How can a nanobody grip a surface where oily side chains sit among charged ones and backbone groups need hydrogen-bond partners? That is the problem at this helix-and-strand site on a SnoaL-like polyketide cyclase from Scopulibacillus darangshiensis. Every structure and binding outcome here is computed, not measured.

Target sequence: MFISLFASFPTAKFIVERVTCNQRKDADEWDVAVRWRLQGIHEGIGYFGRPSNKPIKILGINHVRVRNEKIVEEWMAFDGMDVLKQIHTNAENTSSD

Starting nanobody, the initial working design: QVQLQESGGGLVQAGGSLRLSCAASGTIFRNNAMGWYRQAPGKERELVAGISIDGSTTYADSVKGRFTISRDNAKNTVYLQMNSLKPEDTAVYYCAVQVPLSGSGRVQKIYWGQGTQVTVSS

Co-folded model of the target and the binder:
Amino acid sequence: MFISLFASFPTAKFIVERVTCNQRKDADEWDVAVRWRLQGIHEGIGYFGRPSNKPIKILGINHVRVRNEKIVEEWMAFDGMDVLKQIHTNAENTSSD
Amino acid sequence: QVQLQESGGGLVQAGGSLRLSCAASGTIFRNNAMGWYRQAPGKERELVAGISIDGSTTYADSVKGRFTISRDNAKNTVYLQMNSLKPEDTAVYYCAVQVPLSGSGRVQKIYWGQGTQVTVSS
Repeated sequence: MFISLFASFPTAKFIVERVTCNQRKDADEWDVAVRWRLQGIHEGIGYFGRPSNKPIKILGINHVRVRNEKIVEEWMAFDGMDVLKQIHTNAENTSSD
Repeated sequence: QVQLQESGGGLVQAGGSLRLSCAASGTIFRNNAMGWYRQAPGKERELVAGISIDGSTTYADSVKGRFTISRDNAKNTVYLQMNSLKPEDTAVYYCAVQVPLSGSGRVQKIYWGQGTQVTVSS
């Protein structure tokens, strides 16, 4: 879905889980919150380094402002530390260390 | 603070070619990702092609081998060369720039163009 994430996860599936909409009282504008999930494999080079080929799941939220059926502002937030944790998890299952 | 202007859309017959351009104005640094999205009536906006800050490219499966993204950092412009166009490519094409707002890149501002119509007739 997003260029920076798609660089690292080029075959990922982007899934919208919930959309909430609120119309602003004084304008034909909408505030839209989108909760989404991205599922894929770390196959690409990007923010998260060289491909690890690990499966990943990313949870994220976008805030979108819409006017006249056009997006006029958009912000995206996701948990990048959780992505790094998934990429670097050792298959040994070292729960006790 | 960032404004995007798409151009190059239009009507073209199936099998034809178009080249889209998106000029960015305002404060843009090379730490941005740029790309093209499209939205057909009644469908969700989808990523068509993207180019990250290191020059890496990504493409939707439906356009691989037919579309090529490139950019000119000196002109703050991204291009989409669209070859072998099909009626299924008919959509409004939007330019996007993605700017990290935090050092970790976990929060990003997304700037959108107003869109340019591409219509492919048979």

Numbering runs sequentially along each chain rather than following an antibody scheme. All mutations are in the binder.

## Trial 1

Q: How would S52Y+A96W change the interaction with the target?

A: It is predicted to weaken it greatly. CDR2's Ser52 grazes target Ile3 and Ala7, while CDR3's Ala96 has no steady contact. The variant cannot be placed reliably; two bulky rings may simply not fit.

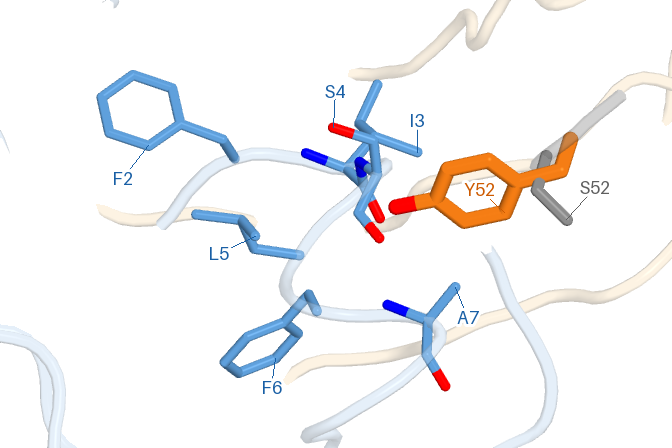
S52Y overlaid on the earlier pose near target Ile3 and Ala7, with the old side chain gray, the new orange and target residues blue. The close-ups each come from a single predicted structure, whose polar contacts are dashed; a bond that most other predictions lack is treated as absent in the text.

## Trial 2

Q: Does the G50R+S52D+P100V+R106M variant hold the target more tightly?

A: Seemingly not; its predicted grip loosens sharply, leaving no dependable pose. CDR3 loses Arg106's side chain near target Gly80 and Pro100 near target Tyr47. CDR2 gains two charges beside oily target Ile3, a plausible but unisolated cause.

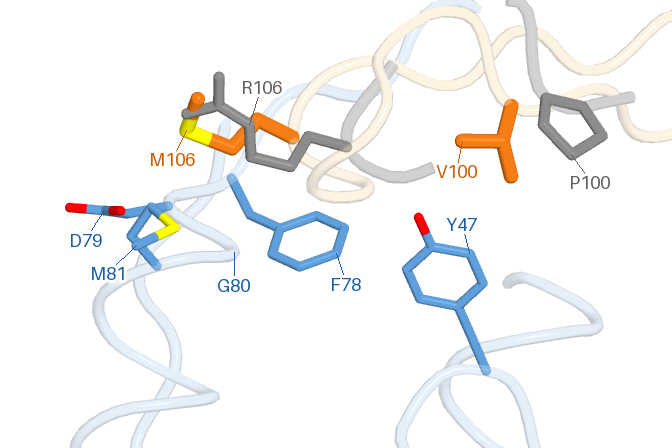
R106M and P100V near target Tyr47, Phe78 and Gly80.

## Trial 3

Q: Does G50L+S56Y+R106K+I110P gain or lose affinity, and why?

A: It loses much of its predicted affinity, and its placement is uncertain. CDR3's Ile110 pairs backbones with target Glu74, and proline lacks the amide hydrogen for such pairing. Crowding at binder position 50 could also contribute.

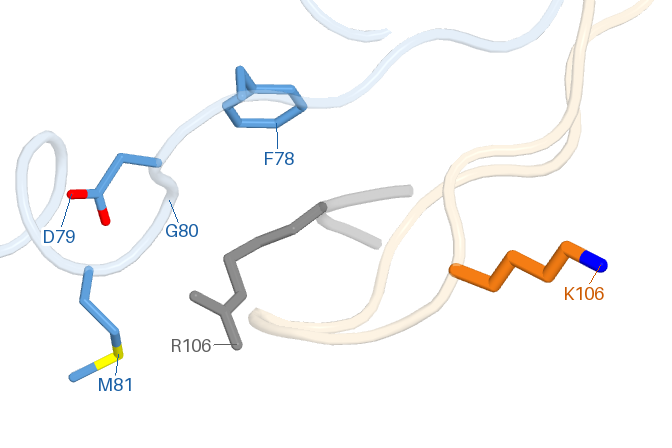
R106K overlaid on the earlier pose near target Phe78 and Gly80.

## Trial 4

Q: True or false: A33L+L101G changes binding very little.

A: False; predicted binding deteriorates. In CDR1, Leu33 reaches target Ser4 as well as Ile3, but binder Gln98 loses its packing and hydrogen bond to Ile3, perhaps displaced. CDR3's Gly101 also gives up a faint contact with target Trp75.

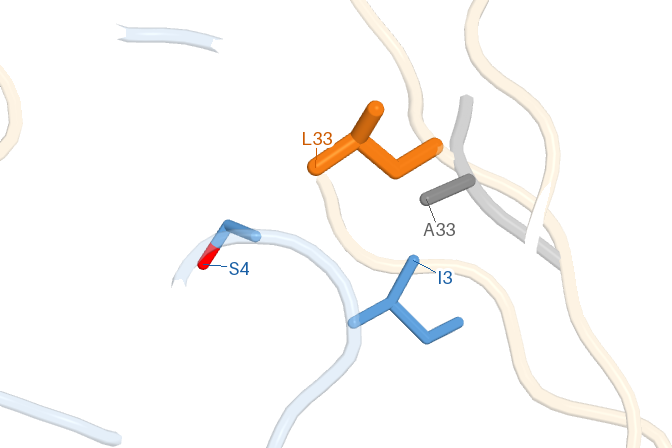
A33L beside target Ile3 and Ser4.

## Trial 5

Q: Is V107I+Q108F likely to strengthen binding?

A: Yes, the model says so, and this becomes the working design. In CDR3, Phe108 keeps its backbone pairing with target Met76 and trades a hydrogen bond to target Ser4 for packing against target Phe78. Covering that oily patch probably helps; Ile107, like valine, only brushes the target.

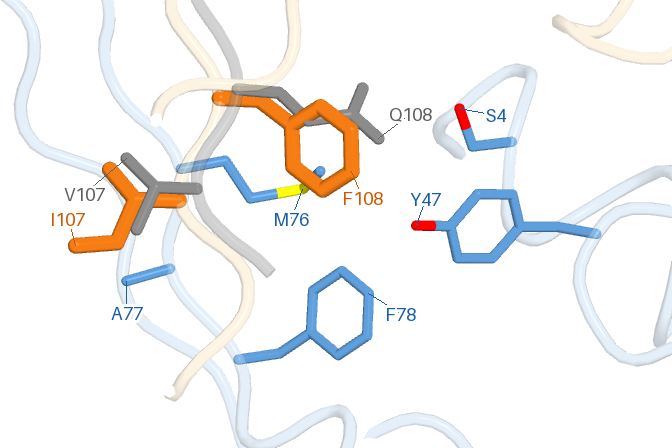
Q108F and V107I near target Ser4, Met76 and Phe78.

## Trial 6

Q: How would R106Y change the interaction?

A: It is predicted to strengthen it, and is carried forward. Arg106 hydrogen-bonds to target Tyr47 and lies against Tyr47 and Phe78. Tyrosine drops that bond but extends the packing to target Phe48, Gly80 and Met81, suggesting that a ring suits this aromatic cluster.

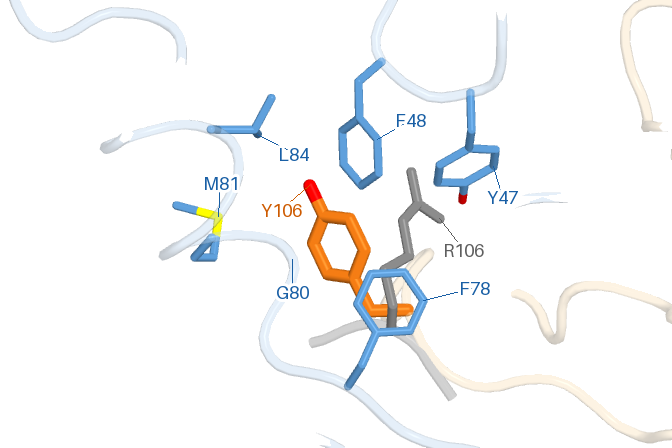
R106Y among target Tyr47, Phe48, Phe78 and Met81.

## Trial 7

Q: Does the G50M+S52R variant hold on more tightly?

A: Seemingly not; its modelled grip loosens. Met50 meets target Ile3 and Ala7, and Arg52 reaches target Gly46, but binder Ala33 loses Ile3. Despite adding contacts, these long side chains may crowd the target's helix.

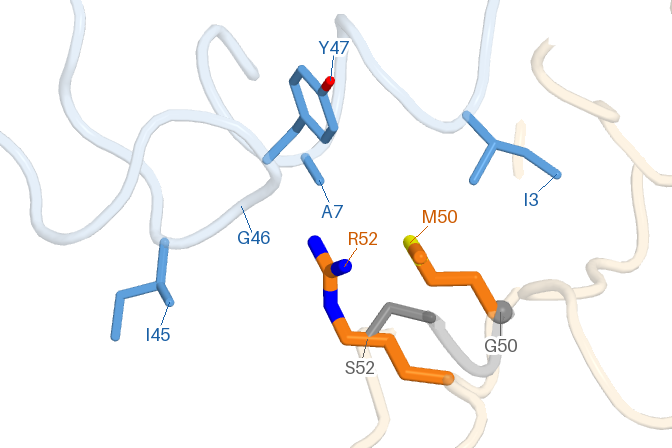
S52R and G50M near target Ile3, Ala7 and Gly46, with the old binder overlaid on the new pose.

## Trial 8

Q: Does S52T+Q98E gain or lose affinity, and why?

A: It gains predicted affinity and becomes the working design. CDR3's Gln98 bonds to the backbone of target Ile3; glutamate adds bonds to target Ser4's backbone and side chain and packs against Phe2. A negative charge plausibly suits the free amides at this helix's start. Thr52 stays peripheral, though its share is not isolated.

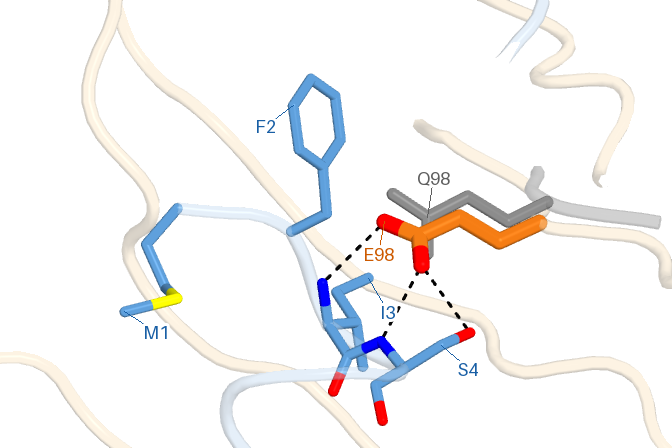
Q98E beside target Phe2, Ile3 and Ser4.

## Trial 9

Q: True or false: E98N+F108Q changes binding very little.

A: False; computed binding deteriorates. The shorter Asn98 loses the hydrogen bonds to target Ile3 and Ser4. Gln108 bonds to Ser4 but gives up target Tyr47 and Phe78. Either loss could be responsible.

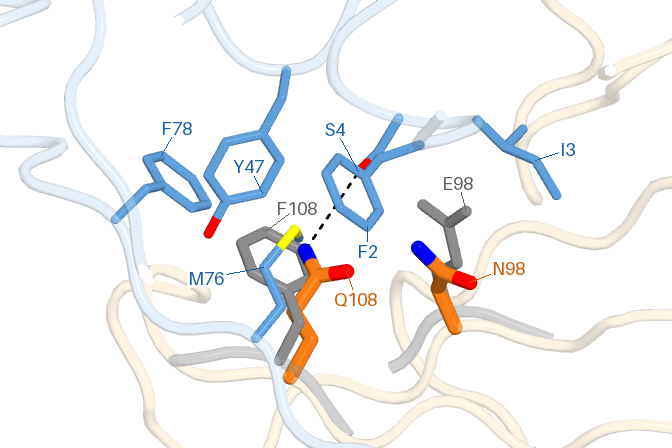
F108Q and E98N near target Ile3, Ser4, Tyr47 and Phe78.

## Trial 10

Q: Is T58N+G105P likely to strengthen binding?

A: Yes, by prediction, and both mutations are kept. CDR2's Asn58 rests on target Phe6 as threonine does. Where CDR3's Gly105 only skims target Phe78, proline packs against target Gly80 and Met81 and forms a backbone bond with Gly80. It may also stiffen the loop.

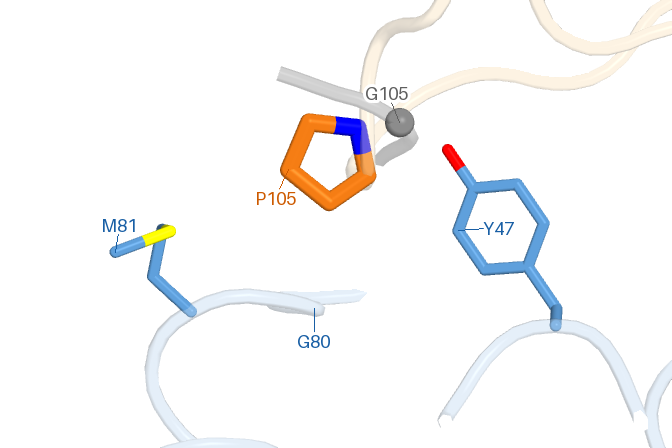
G105P near target Tyr47, Gly80 and Met81.

## Trial 11

Q: How would K109N change the interaction?

A: It is expected to weaken it. In CDR3, Asn109 still touches target Trp75 but loses lysine's salt bridge to target Glu73, and binder Pro105 loses its packing. A long, positive side chain probably suits this spot better.

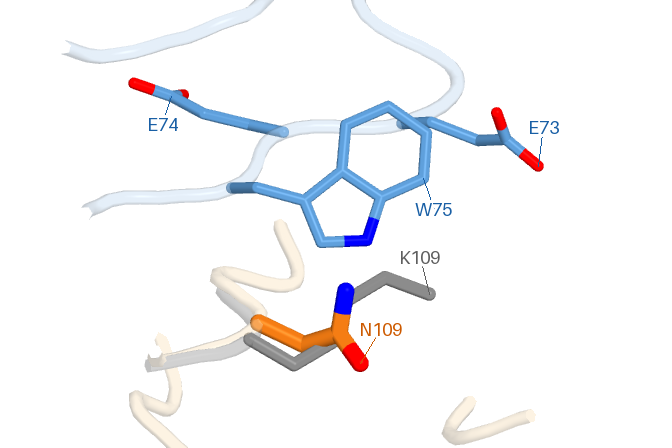
K109N beside target Glu73 and Trp75.

## Trial 12

Q: Does the N58L+Y106P+F108G+I110T variant hold on more tightly?

A: Seemingly not; its predicted grip loosens greatly. Leu58 adds contact with target Ala7, and the strand pairing survives. However, Pro106 loses target Met81, Gly108 loses its packing on target Tyr47, Met76 and Phe78, and Thr110 leaves target Phe2. Backbone bonds alone appear insufficient.

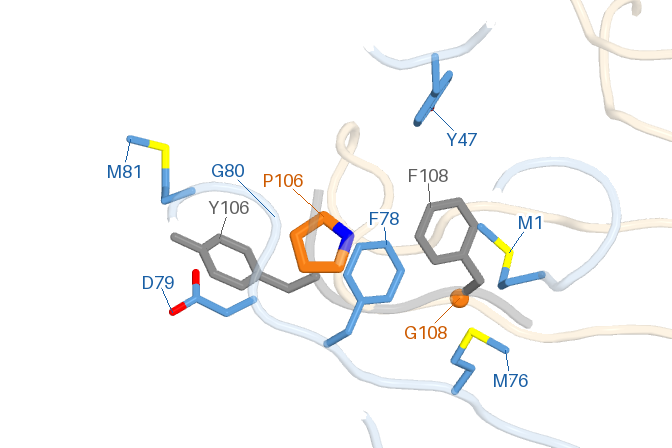
Y106P and F108G near target Tyr47, Met76, Phe78 and Met81.

## Trial 13

Q: Does M34A+D54G gain or lose affinity, and why?

A: Neither; predicted affinity is conserved, and the working design stands. Before and after, CDR1 position 34 only grazes target Ile3 and CDR2 position 54 has no steady contact, so little seems at stake.

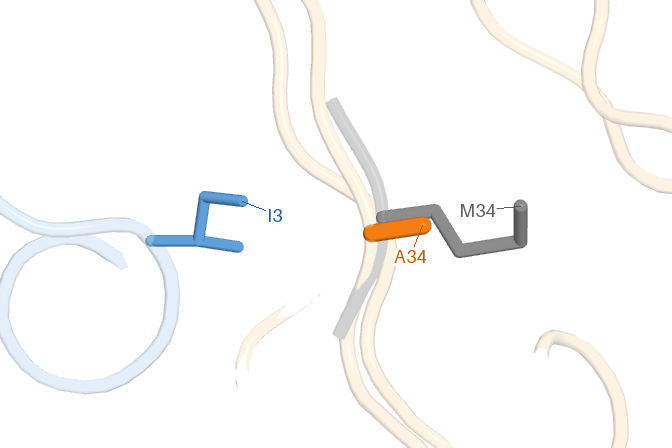
M34A near target Ile3.

## Trial 14

Q: True or false: I53S+Y106F changes binding very little.

A: True, as modelled, so neither is adopted here. CDR2 position 53 stays off the target. Phe106 spreads over target Tyr47, Phe48 and Phe78, while binder Pro105 loses target Gly80. These shifts may cancel, and tyrosine's hydroxyl looks dispensable.

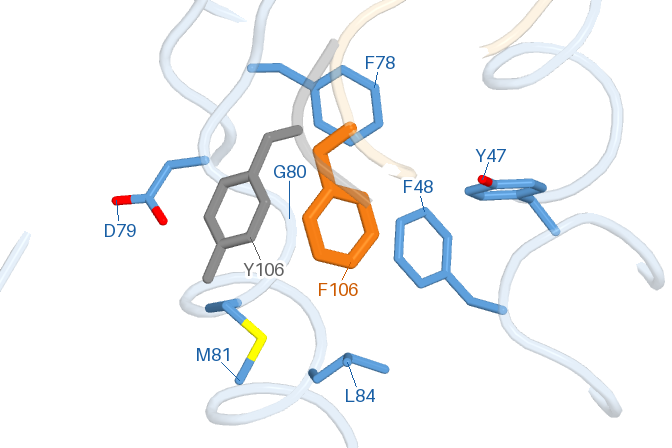
Y106F among target Tyr47, Phe48, Phe78 and Met81.

## Trial 15

Q: Is I51T+F108Y likely to strengthen binding?

A: No, it is predicted to be neutral and is set aside. Tyr108 reproduces phenylalanine's contacts with target Tyr47, Met76 and Phe78, so either ring appears to serve. CDR2 position 51 remains marginal.

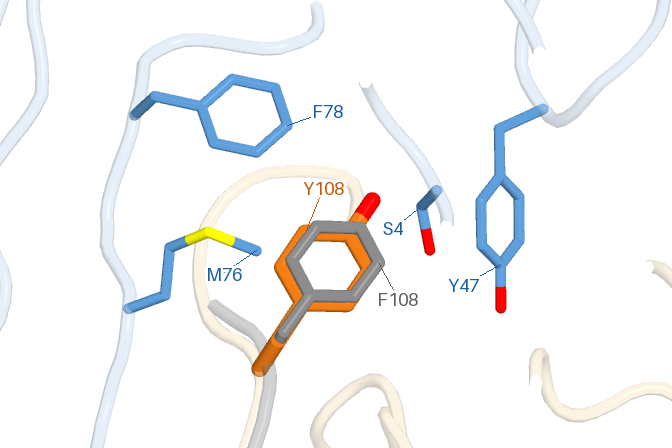
F108Y against target Tyr47, Met76 and Phe78.

## Trial 16

Q: How would Y106K+K109R change the interaction?

A: Predicted binding likely wouldn't change, so the working design stays. Lys106 lies against target Tyr47 and Phe78, perhaps using its hydrocarbon stem in place of a ring. Arg109 packs against target Glu73 and Trp75 without the salt bridge, but keeps a positive charge nearby.

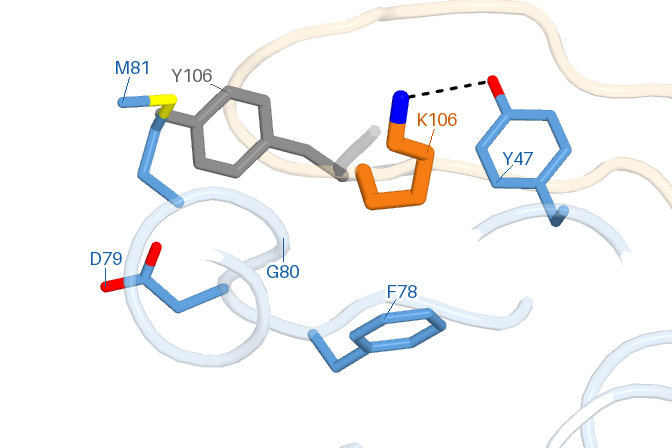
Y106K near target Tyr47 and Phe78.

## Trial 17

Q: Does the M34A+D54G+S104H+Y106F variant hold on more tightly?

A: Seemingly yes; its predicted grip tightens, and it is adopted. Phe106 again covers the aromatic cluster. CDR3's His104 makes no steady contact, and binder Pro105 takes over Ser104's backbone bond to target Tyr47. The other three mutations appeared in neutral trials, hinting at His104 or the combination, but the contacts do not explain the gain.

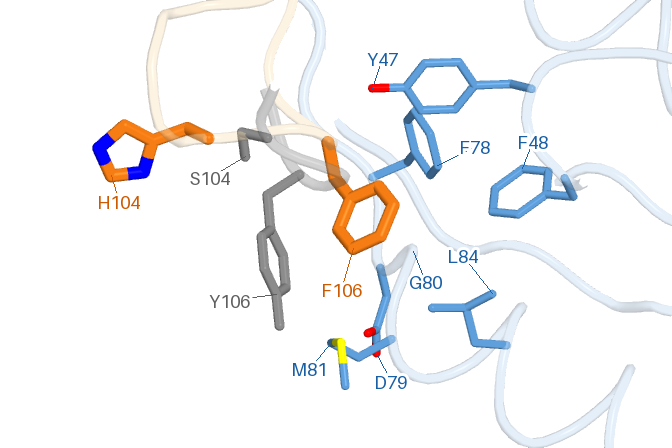
Y106F and S104H near target Tyr47, Phe48, Phe78 and Met81.

## What this target wants

The trial 17 variant is the best overall, with a confidently modelled interface and far stronger predicted binding than the start.

Final sequence: QVQLQESGGGLVQAGGSLRLSCAASGTIFRNNAAGWYRQAPGKERELVAGITIGGSTNYADSVKGRFTISRDNAKNTVYLQMNSLKPEDTAVYYCAVEVPLSGHPFIFKIYWGQGTQVTVSS

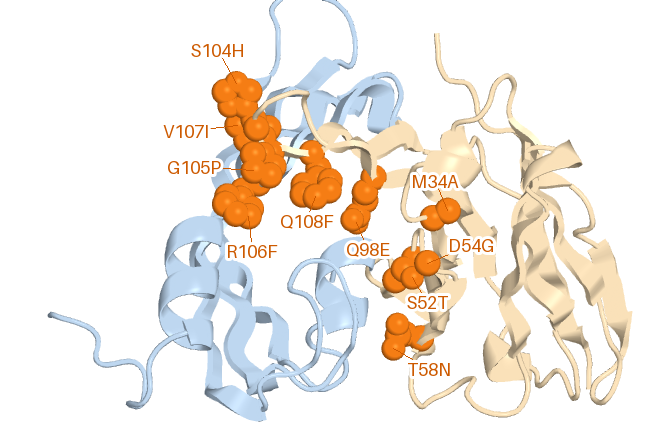
The final complex, target pale blue and binder pale orange, with side chains that differ from the start as orange spheres.

The predictions favor a CDR3 whose positions 106, 108 and 110 pair backbones with target Phe78, Met76 and Glu74 and add hydrophobic cover. That means Phe or Tyr at 108, Ile at 110, and preferably a ring at 106, although lysine is tolerated there alongside Arg109. Proline at 105 and a long, positive side chain at 109 complete the stretch.

At the target's first helix, they favor binder Glu98 bonding to Ile3 and Ser4, supported by framework Tyr37 and Leu47 against Ile3 and by Asn58 against Phe6. Binder Trp112 holds target Ile71 and Glu74.

The changes to avoid, mostly judged from combined mutations, are bulk at binder positions 33, 50, 52 and 96, shorter side chains at 98, 108 and 109, and proline at 106 or 110.